User: A tryptophan on a helix marks this site on a HicB family antitoxin from Verrucomicrobiota.

The target sequence is: MKPTRKQIREHARSYLKVVEWSTADGAFVGSAPPIIGQCCHGETEAQVLRQLTRIVEEWVESFLREGRPLPESTAGKSYSGKFLVRVSPEVHRKAALQAMARGESLNQFVAEAITRA

The starting minibinder, 71 residues long, is: MTLKEAVRRARKKGKLPKMIIADLIIFFVKPKDGGYLVYIYSEFGKEKIYAKSKDEALDIMLEKHEEIRAQ

The predicted pose of the binder on its target:
């Protein structure tokens, strides 16, 4: 099956593109899970984003030509801001005590810790 | 464009392309220590191989392309 350029672009835009600094690689690196893991690098975020856009389109085209189902899309998903996390009692106690020591709610402490990760 | 065609063009021009994508394999080349680092990304992971020259970098791409596709 030969996908149209429009179909390829429409599918490709439905994947979040992640660009981040990698200290191990000494460069910005790009990925677009779940369709592809780390697949490019560069000296600037813009450079990596351009590479990544091209690569995701190539992957989408290949999947469509082969009749392979595309992985679940990631862009445009709605997130409520609520989720359940199961942790050990020790982790729960540590987070609660650290939040109290900082004068924060447990939610605030956890949100800050996730943001910093 | 096939990897063999891309390599043929690069040898003819004497110019190493920064990135080549072929058959779900991505090749990047970065100058290093008078030669080049060849980065290979595929569904099987990432790999980095040093090449002392442009022709060696292109040979590595062809060899790795065949190796990865055989998996």
């Amino acid at each position: 099956m030969k996908p149209t350029r429009k179909q390829i672009r429409e599918h490709a835009r439905s994947y979040l593109k992640v660009v981040e600094w990698s200290t191990a690689d000494g460069a910005f690196v790009g990925s677009a899970p779940p369709i592809i893991g780390q697949c490019c690098h560069g000296e600037t975020e813009a450079q990596v984003l351009r590479q990544l856009t091209r690569i995701v389109e190539e992957w989408v085209e290949s999947f469509l030509r082969e009749g392979r189902p595309l992985p679940e899309s990631t862009a445009g998903k709605s997130y409520s801001g609520k989720f359940l996390v199961r942790v050990s009692p020790e982790v729960h106690r540590k987070a609660a005590l650290q939040a109290m020591a900082r004068g924060e709610s447990l939610n605030q402490f956890v949100a800050e810790a996730i943001t910093r990760a | 464009m096939t990897l063999k065609e891309a390599v043929r063009r690069a040898r003819k021009k004497g110019k190493l392309p920064k990135m080549i994508i072929a058959d779900l394999i991505i090749f990047f080349v970065k100058p290093k220590d008078g030669g080049y680092l060849v980065y290979i990304y595929s569904e099987f992971g990432k790999e980095k191989i040093y090449a002392k020259s442009k022709d060696e970098a292109l040979d590595i791409m062809l060899e790795k392309h065949e190796e990865i596709r055989a998996q």

How do they meet?

Model: Every structure and outcome here is a model's prediction, untested by experiment. The binder's Met19, Ile21, Leu24 and Ile26 lie against the target helix bearing Trp59. Its Phe28, Tyr39 and Tyr41 cover the target strand from Cys39 to His41, and its Lys46 forms a salt bridge with target Asp25. This design is the first incumbent, the one a candidate must beat.

User: What happens with threonine in place of Phe28 and arginine in place of Tyr41?

Model: The pair is predicted to destabilize the complex. In the incumbent, both rings rest on target Cys40 and His41, and the tyrosine hydrogen-bonds to that histidine. The candidate has no reliable placement, so lost aromatic packing is only a plausible cause.

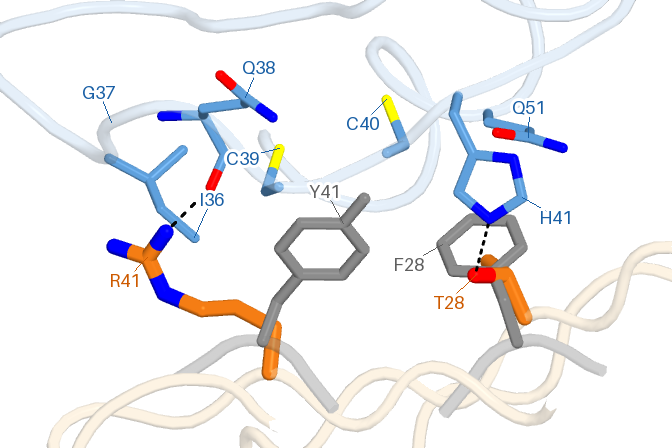
Arginine in place of Tyr41 and threonine in place of Phe28 near target Cys40 and His41, with old side chains gray, new ones orange and target residues blue. In every panel, a dashed line is a polar contact in that particular model; only those that persist from model to model count as bonds in the text.

User: And phenylalanine in place of Leu3, with leucine in place of Tyr41?

Model: A large destabilization is predicted, with no dependable binding geometry. Leu3, in the binder's first helix, has no lasting target contact, whereas Tyr41 on its third strand spans target Gln38 through His41. That makes the tyrosine's loss the likelier cause.

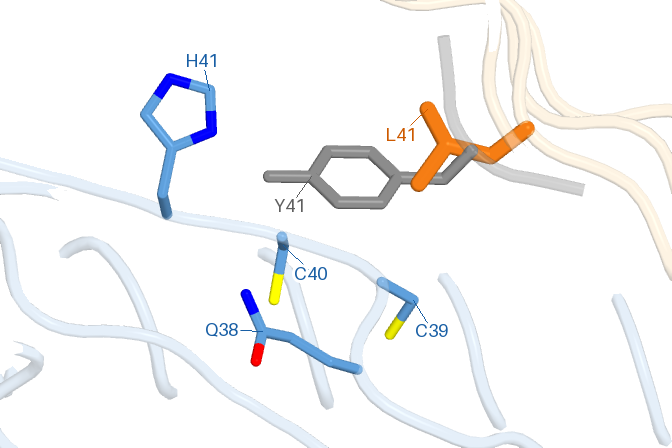
Leucine in place of Tyr41, beside target Gln38 through His41.

User: What about valine in place of Ile26?

Model: This is predicted to stabilize the complex, and Val26 enters the incumbent. On the binder's second strand, isoleucine touches target Cys39, Ile55 and Trp59; valine keeps the latter two. A smaller side chain with the same strand-friendly branching may fit more easily, though the contacts alone don't explain the gain.

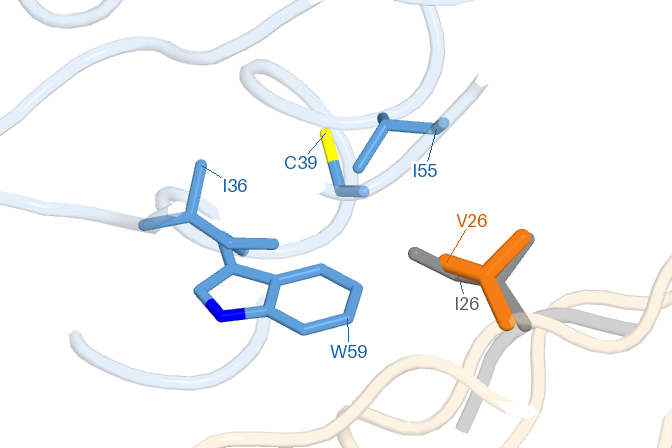
Valine in place of Ile26, among target Cys39, Ile55 and Trp59.

User: How does glutamine in place of both Leu24 and Lys46 fare?

Model: It is predicted to destabilize the complex greatly. Leu24, in a binder loop, nestles against target Trp59, Ser62 and Phe63. Glutamine there hydrogen-bonds to target Arg68 but loses Phe63. Binder Gln46 retains a hydrogen bond to target Gln38 but gives up the Asp25 salt bridge. Either loss could matter.

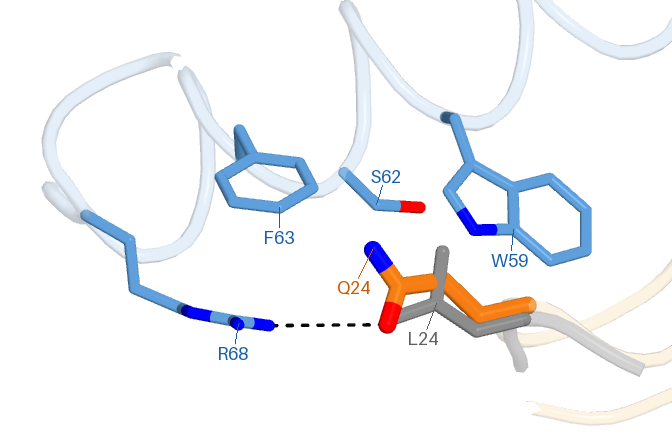
Glutamine in place of Leu24, with target Trp59, Ser62, Phe63 and Arg68.

User: Suppose the binder has arginine in place of Ile25 and leucine in place of Tyr41.

Model: The predicted complex is much less stable, and its arrangement is uncertain. Ile25 only grazes target Trp59. Arginine adds charge near that ring, while leucine cannot supply the tyrosine's hydrogen bond to target His41; their effects can't be separated here.

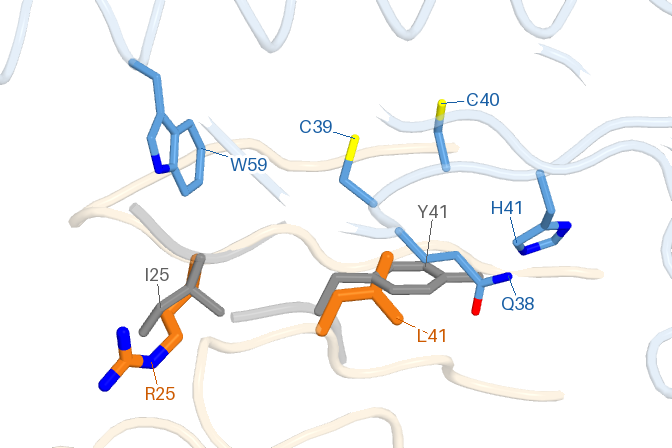
Leucine in place of Tyr41 and arginine in place of Ile25, with target His41 and Trp59.

User: What of aspartate in place of Met19 and phenylalanine in place of Tyr41?

Model: Together they are predicted to destabilize the complex severely, leaving no trustworthy placement. Met19, on the binder's first strand, leans on target Arg54. Aspartate could complement that charge but offers little nonpolar surface, and phenylalanine lacks the tyrosine's hydroxyl. Neither can be blamed alone.

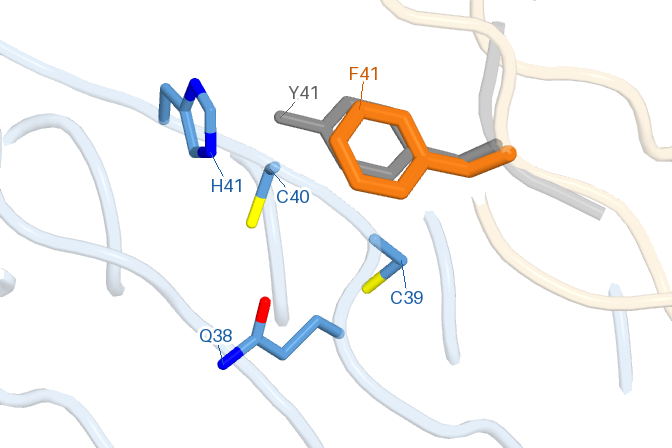
Phenylalanine in place of Tyr41, beside target Gln38 through His41.

User: And glutamine in place of Met19, with histidine in place of Leu24?

Model: Strong destabilization is predicted here too. The incumbent's residues meet target Arg54 and the patch around Trp59, respectively. Both substitutions add polarity, which may weaken packing along that helix, but the new contacts can't be assigned reliably.

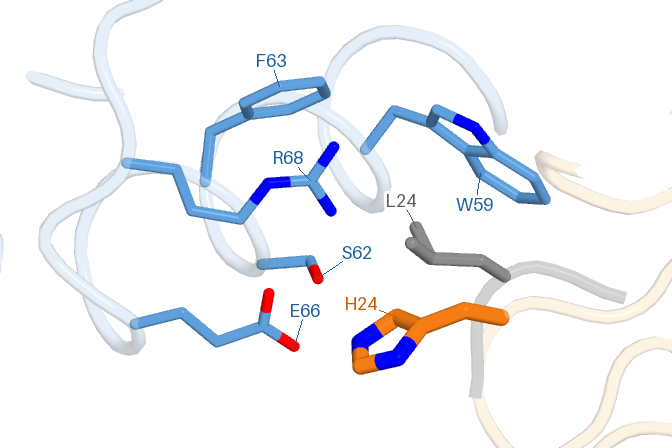
Histidine in place of Leu24, near target Trp59, Ser62 and Phe63.

User: What does methionine in place of both Ile25 and Phe28 do?

Model: The candidate is predicted to stabilize the complex, so both second-strand methionines carry forward. Met25 just brushes target Trp59, as isoleucine does. Met28 keeps target Cys40 and His41 but leaves Gln51. Elsewhere, binder Met19 gains target Ile55, and Lys46 loses its hydrogen bond to target Gln38. Flexible side chains may let the sheet settle better, though neither substitution is isolated.

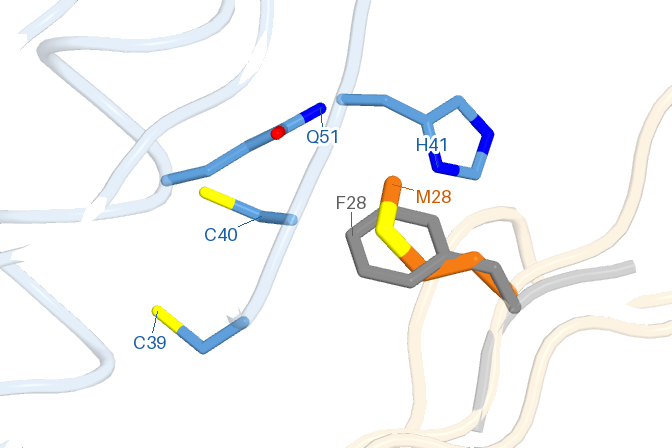
Methionine in place of Phe28, with target Cys40, His41 and Gln51.

User: How about histidine in place of Tyr41?

Model: That substitution is predicted to destabilize the complex. Tyrosine lies across target Gln38, Cys39 and Cys40 and hydrogen-bonds to target His41. The binder's histidine bonds instead to the Gln38 backbone and packs only against Cys39, suggesting that the smaller ring covers too little.

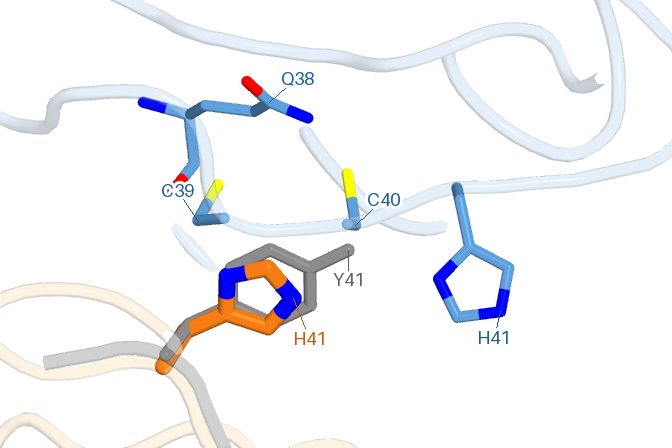
Histidine in place of binder Tyr41, facing target Gln38 through His41.

User: And asparagine in place of Leu24?

Model: The prediction is a less stable complex. Asparagine keeps target Trp59 and trades packing against Ser62 for a hydrogen bond, but no longer reaches Phe63. The polar bond apparently doesn't repay the lost hydrophobic contact.

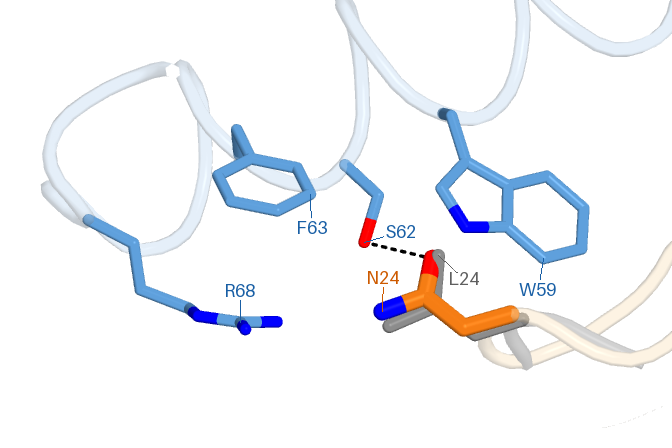
Asparagine in place of Leu24, near target Trp59, Ser62 and Phe63.

User: What follows from alanine in place of Met28 and serine in place of Lys46?

Model: They are predicted to destabilize the complex sharply. Alanine loses target Cys40 and scarcely reaches His41, while serine drops the Asp25 salt bridge. Binder Lys48 takes over that pairing, but Tyr41 loses its hydrogen bond to target His41. Shortening both side chains seems to loosen this whole side of the interface.

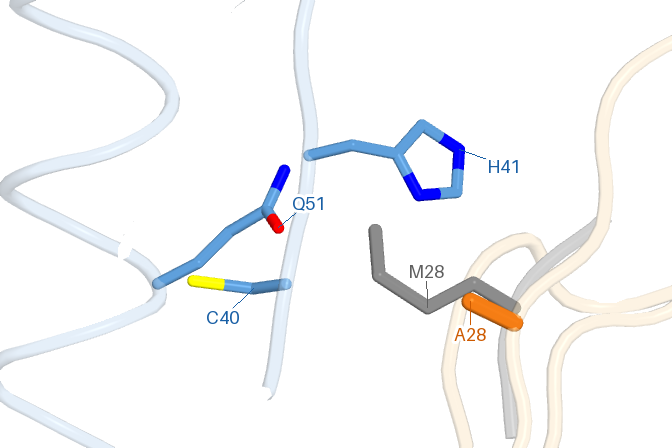
Alanine in place of Met28, with target Cys40, His41 and Gln51.

User: What does leucine in place of Tyr41 do by itself?

Model: Even alone, it is predicted to destabilize the complex greatly, and no credible docking remains. Hydrophobicity seems insufficient without the flat ring along the target strand and the bond to target His41. This substitution could account for the earlier candidates containing it.

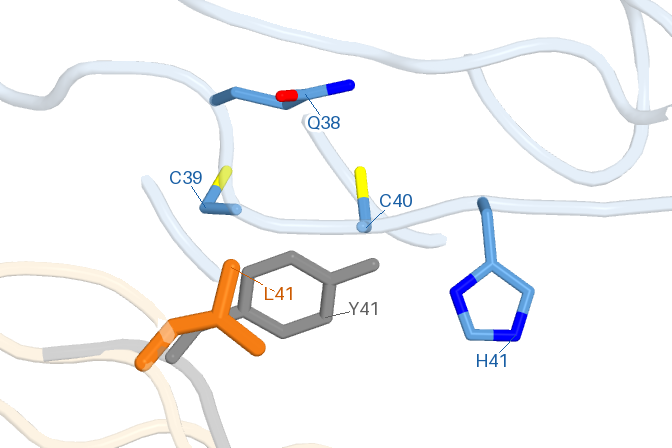
Leucine in place of Tyr41, opposite target Gln38, Cys39, Cys40 and His41.

User: Consider phenylalanine in place of Leu24 with tryptophan in place of Tyr39.

Model: Stabilization is predicted, and both join the incumbent. Phe24 keeps leucine's target partners, Trp59, Ser62 and Phe63. Trp39, on the binder's third strand, still rests on target His41, and binder Tyr41 regains packing there. Larger aromatic surfaces may cover these target rings more fully, but the credit belongs to the pair.

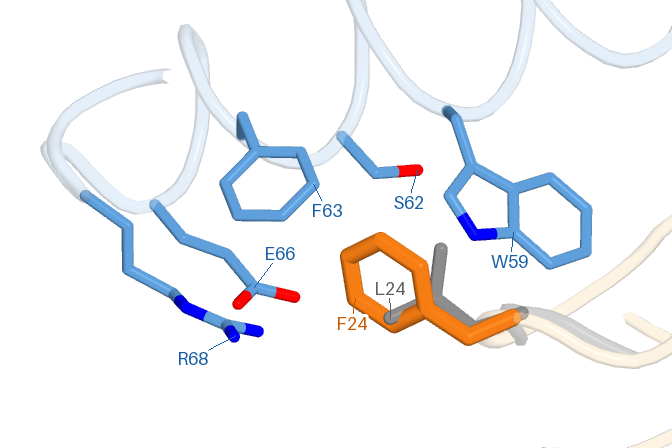
Phenylalanine in place of Leu24, near target Trp59, Ser62 and Phe63.

User: What about tryptophan in place of Met19 and glutamine in place of Met28?

Model: This combination is predicted to destabilize the complex heavily. Trp19 keeps target Gln51, Arg54 and Ile55, and Gln28 retains its packing while adding hydrogen bonds to target His41 and Gln51. The binder also gains contacts with target Asp25 and Gln38, although its Tyr41 stops packing against His41. The contacts don't explain so large a loss; crowding or the cost of burying an amide might.

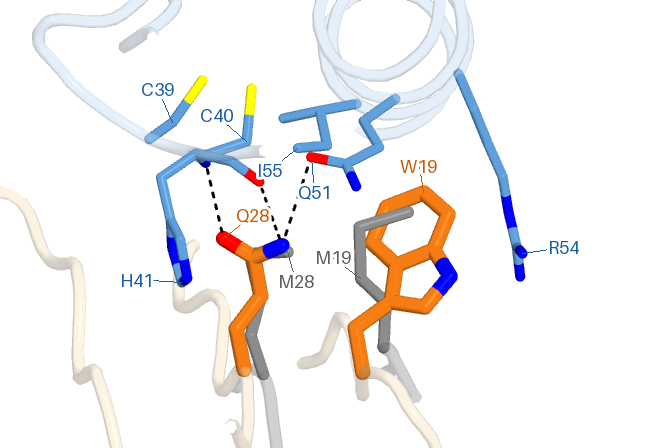
Glutamine in place of Met28 and tryptophan in place of Met19, with target His41, Gln51, Arg54 and Ile55.

User: And methionine in place of Phe24, with asparagine in place of Trp39?

Model: These are predicted to destabilize the complex. Both positions keep their target partners, and binder Lys46 regains its hydrogen bond to target Gln38. Smaller, nonaromatic side chains may touch the same residues while burying less surface.

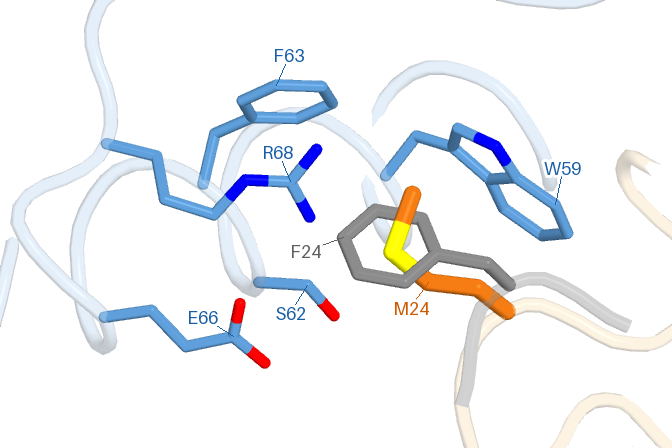
Methionine in place of Phe24, near target Trp59, Ser62 and Phe63.

User: How does valine in place of Met25 compare?

Model: Predicted stability is essentially unchanged, so the incumbent keeps Met25. Either side chain only skims target Trp59, which probably explains the tolerance.

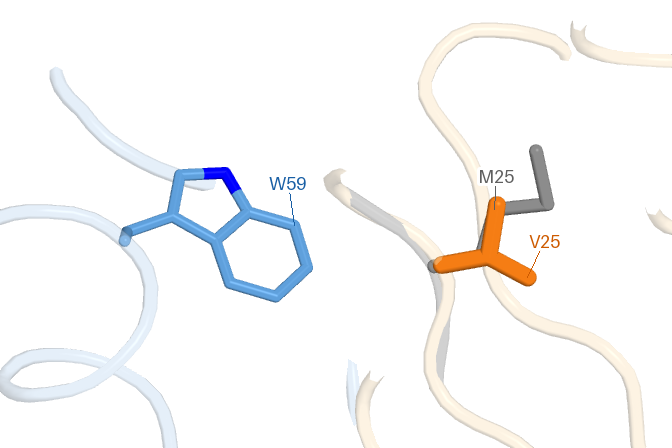
Valine in place of Met25, beside target Trp59.

User: What happens with isoleucine in place of Val26 and glutamine in place of Tyr41?

Model: The complex is predicted to be strongly destabilized, with the binder's position unresolved. Isoleucine reverses the earlier favorable substitution beside target Ile55 and Trp59. Glutamine can hydrogen-bond but has no ring to lay along the target strand, so both may contribute.

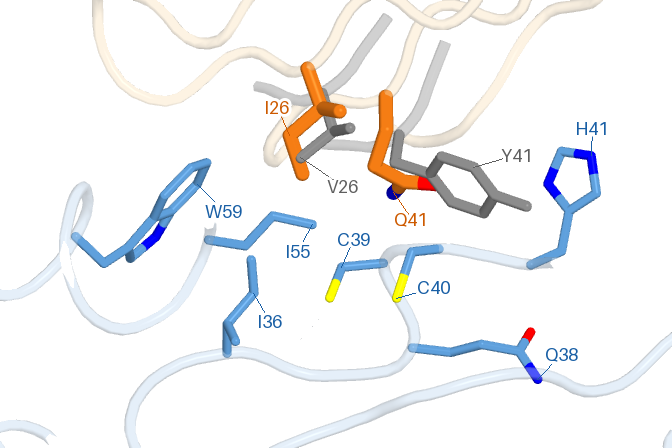
Isoleucine in place of Val26 and glutamine in place of Tyr41, with target Cys39, His41, Ile55 and Trp59.

User: And valine in place of Met28, with leucine in place of Tyr41?

Model: A large destabilization is predicted, without a reliable arrangement. Both incumbent residues cover target Cys40 and His41. Since the leucine is so damaging alone, this says little about valine.

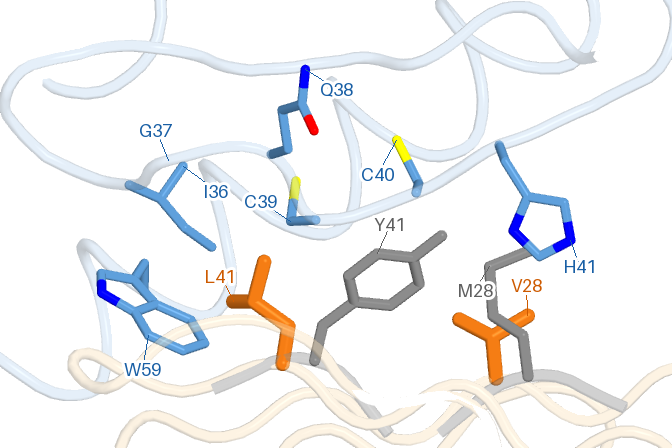
Leucine in place of Tyr41 and valine in place of Met28, near target Gln38 through His41.

User: Which design comes out best overall?

Model: The best is the standing incumbent: MTLKEAVRRARKKGKLPKMIIADFMVFMVKPKDGGYLVWIYSEFGKEKIYAKSKDEALDIMLEKHEEIRAQ

It carries Phe24, Met25, Val26, Met28 and Trp39, which together are predicted to stabilize the complex greatly relative to the start. Its interface is modelled with confidence.

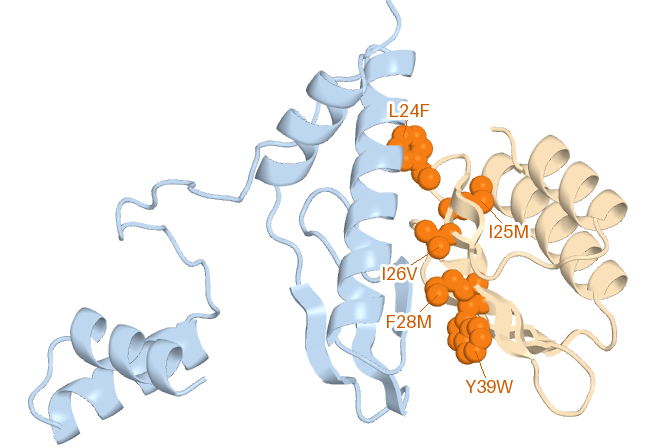
The whole final complex, target pale blue and binder pale orange, with side chains that differ from the start as orange spheres.

User: What does this target want from a binder?

Model: Along the target strand, the predictions favor tyrosine at binder position 41, combining broad packing with a hydrogen bond to target His41. Beside it they favor flexible, nonpolar Met28 and aromatic Trp39, though each arrives with another substitution.

Against the target helix, they favor a hydrophobic residue at binder position 24 that reaches target Trp59 and Phe63, phenylalanine in the best design, and compact valine at 26. Binder Met19 and Ile21 extend this nonpolar face, while position 25 accepts methionine or valine. Binder Lys30 and Lys46 pair with target Glu43 and Asp25, respectively, though their separate worth is unknown.

The predictions argue against replacing Tyr41, putting polar side chains at 24, or shortening 28 and 46 together. They favor keeping the target's nonpolar and aromatic surfaces covered over trading that coverage for new hydrogen bonds.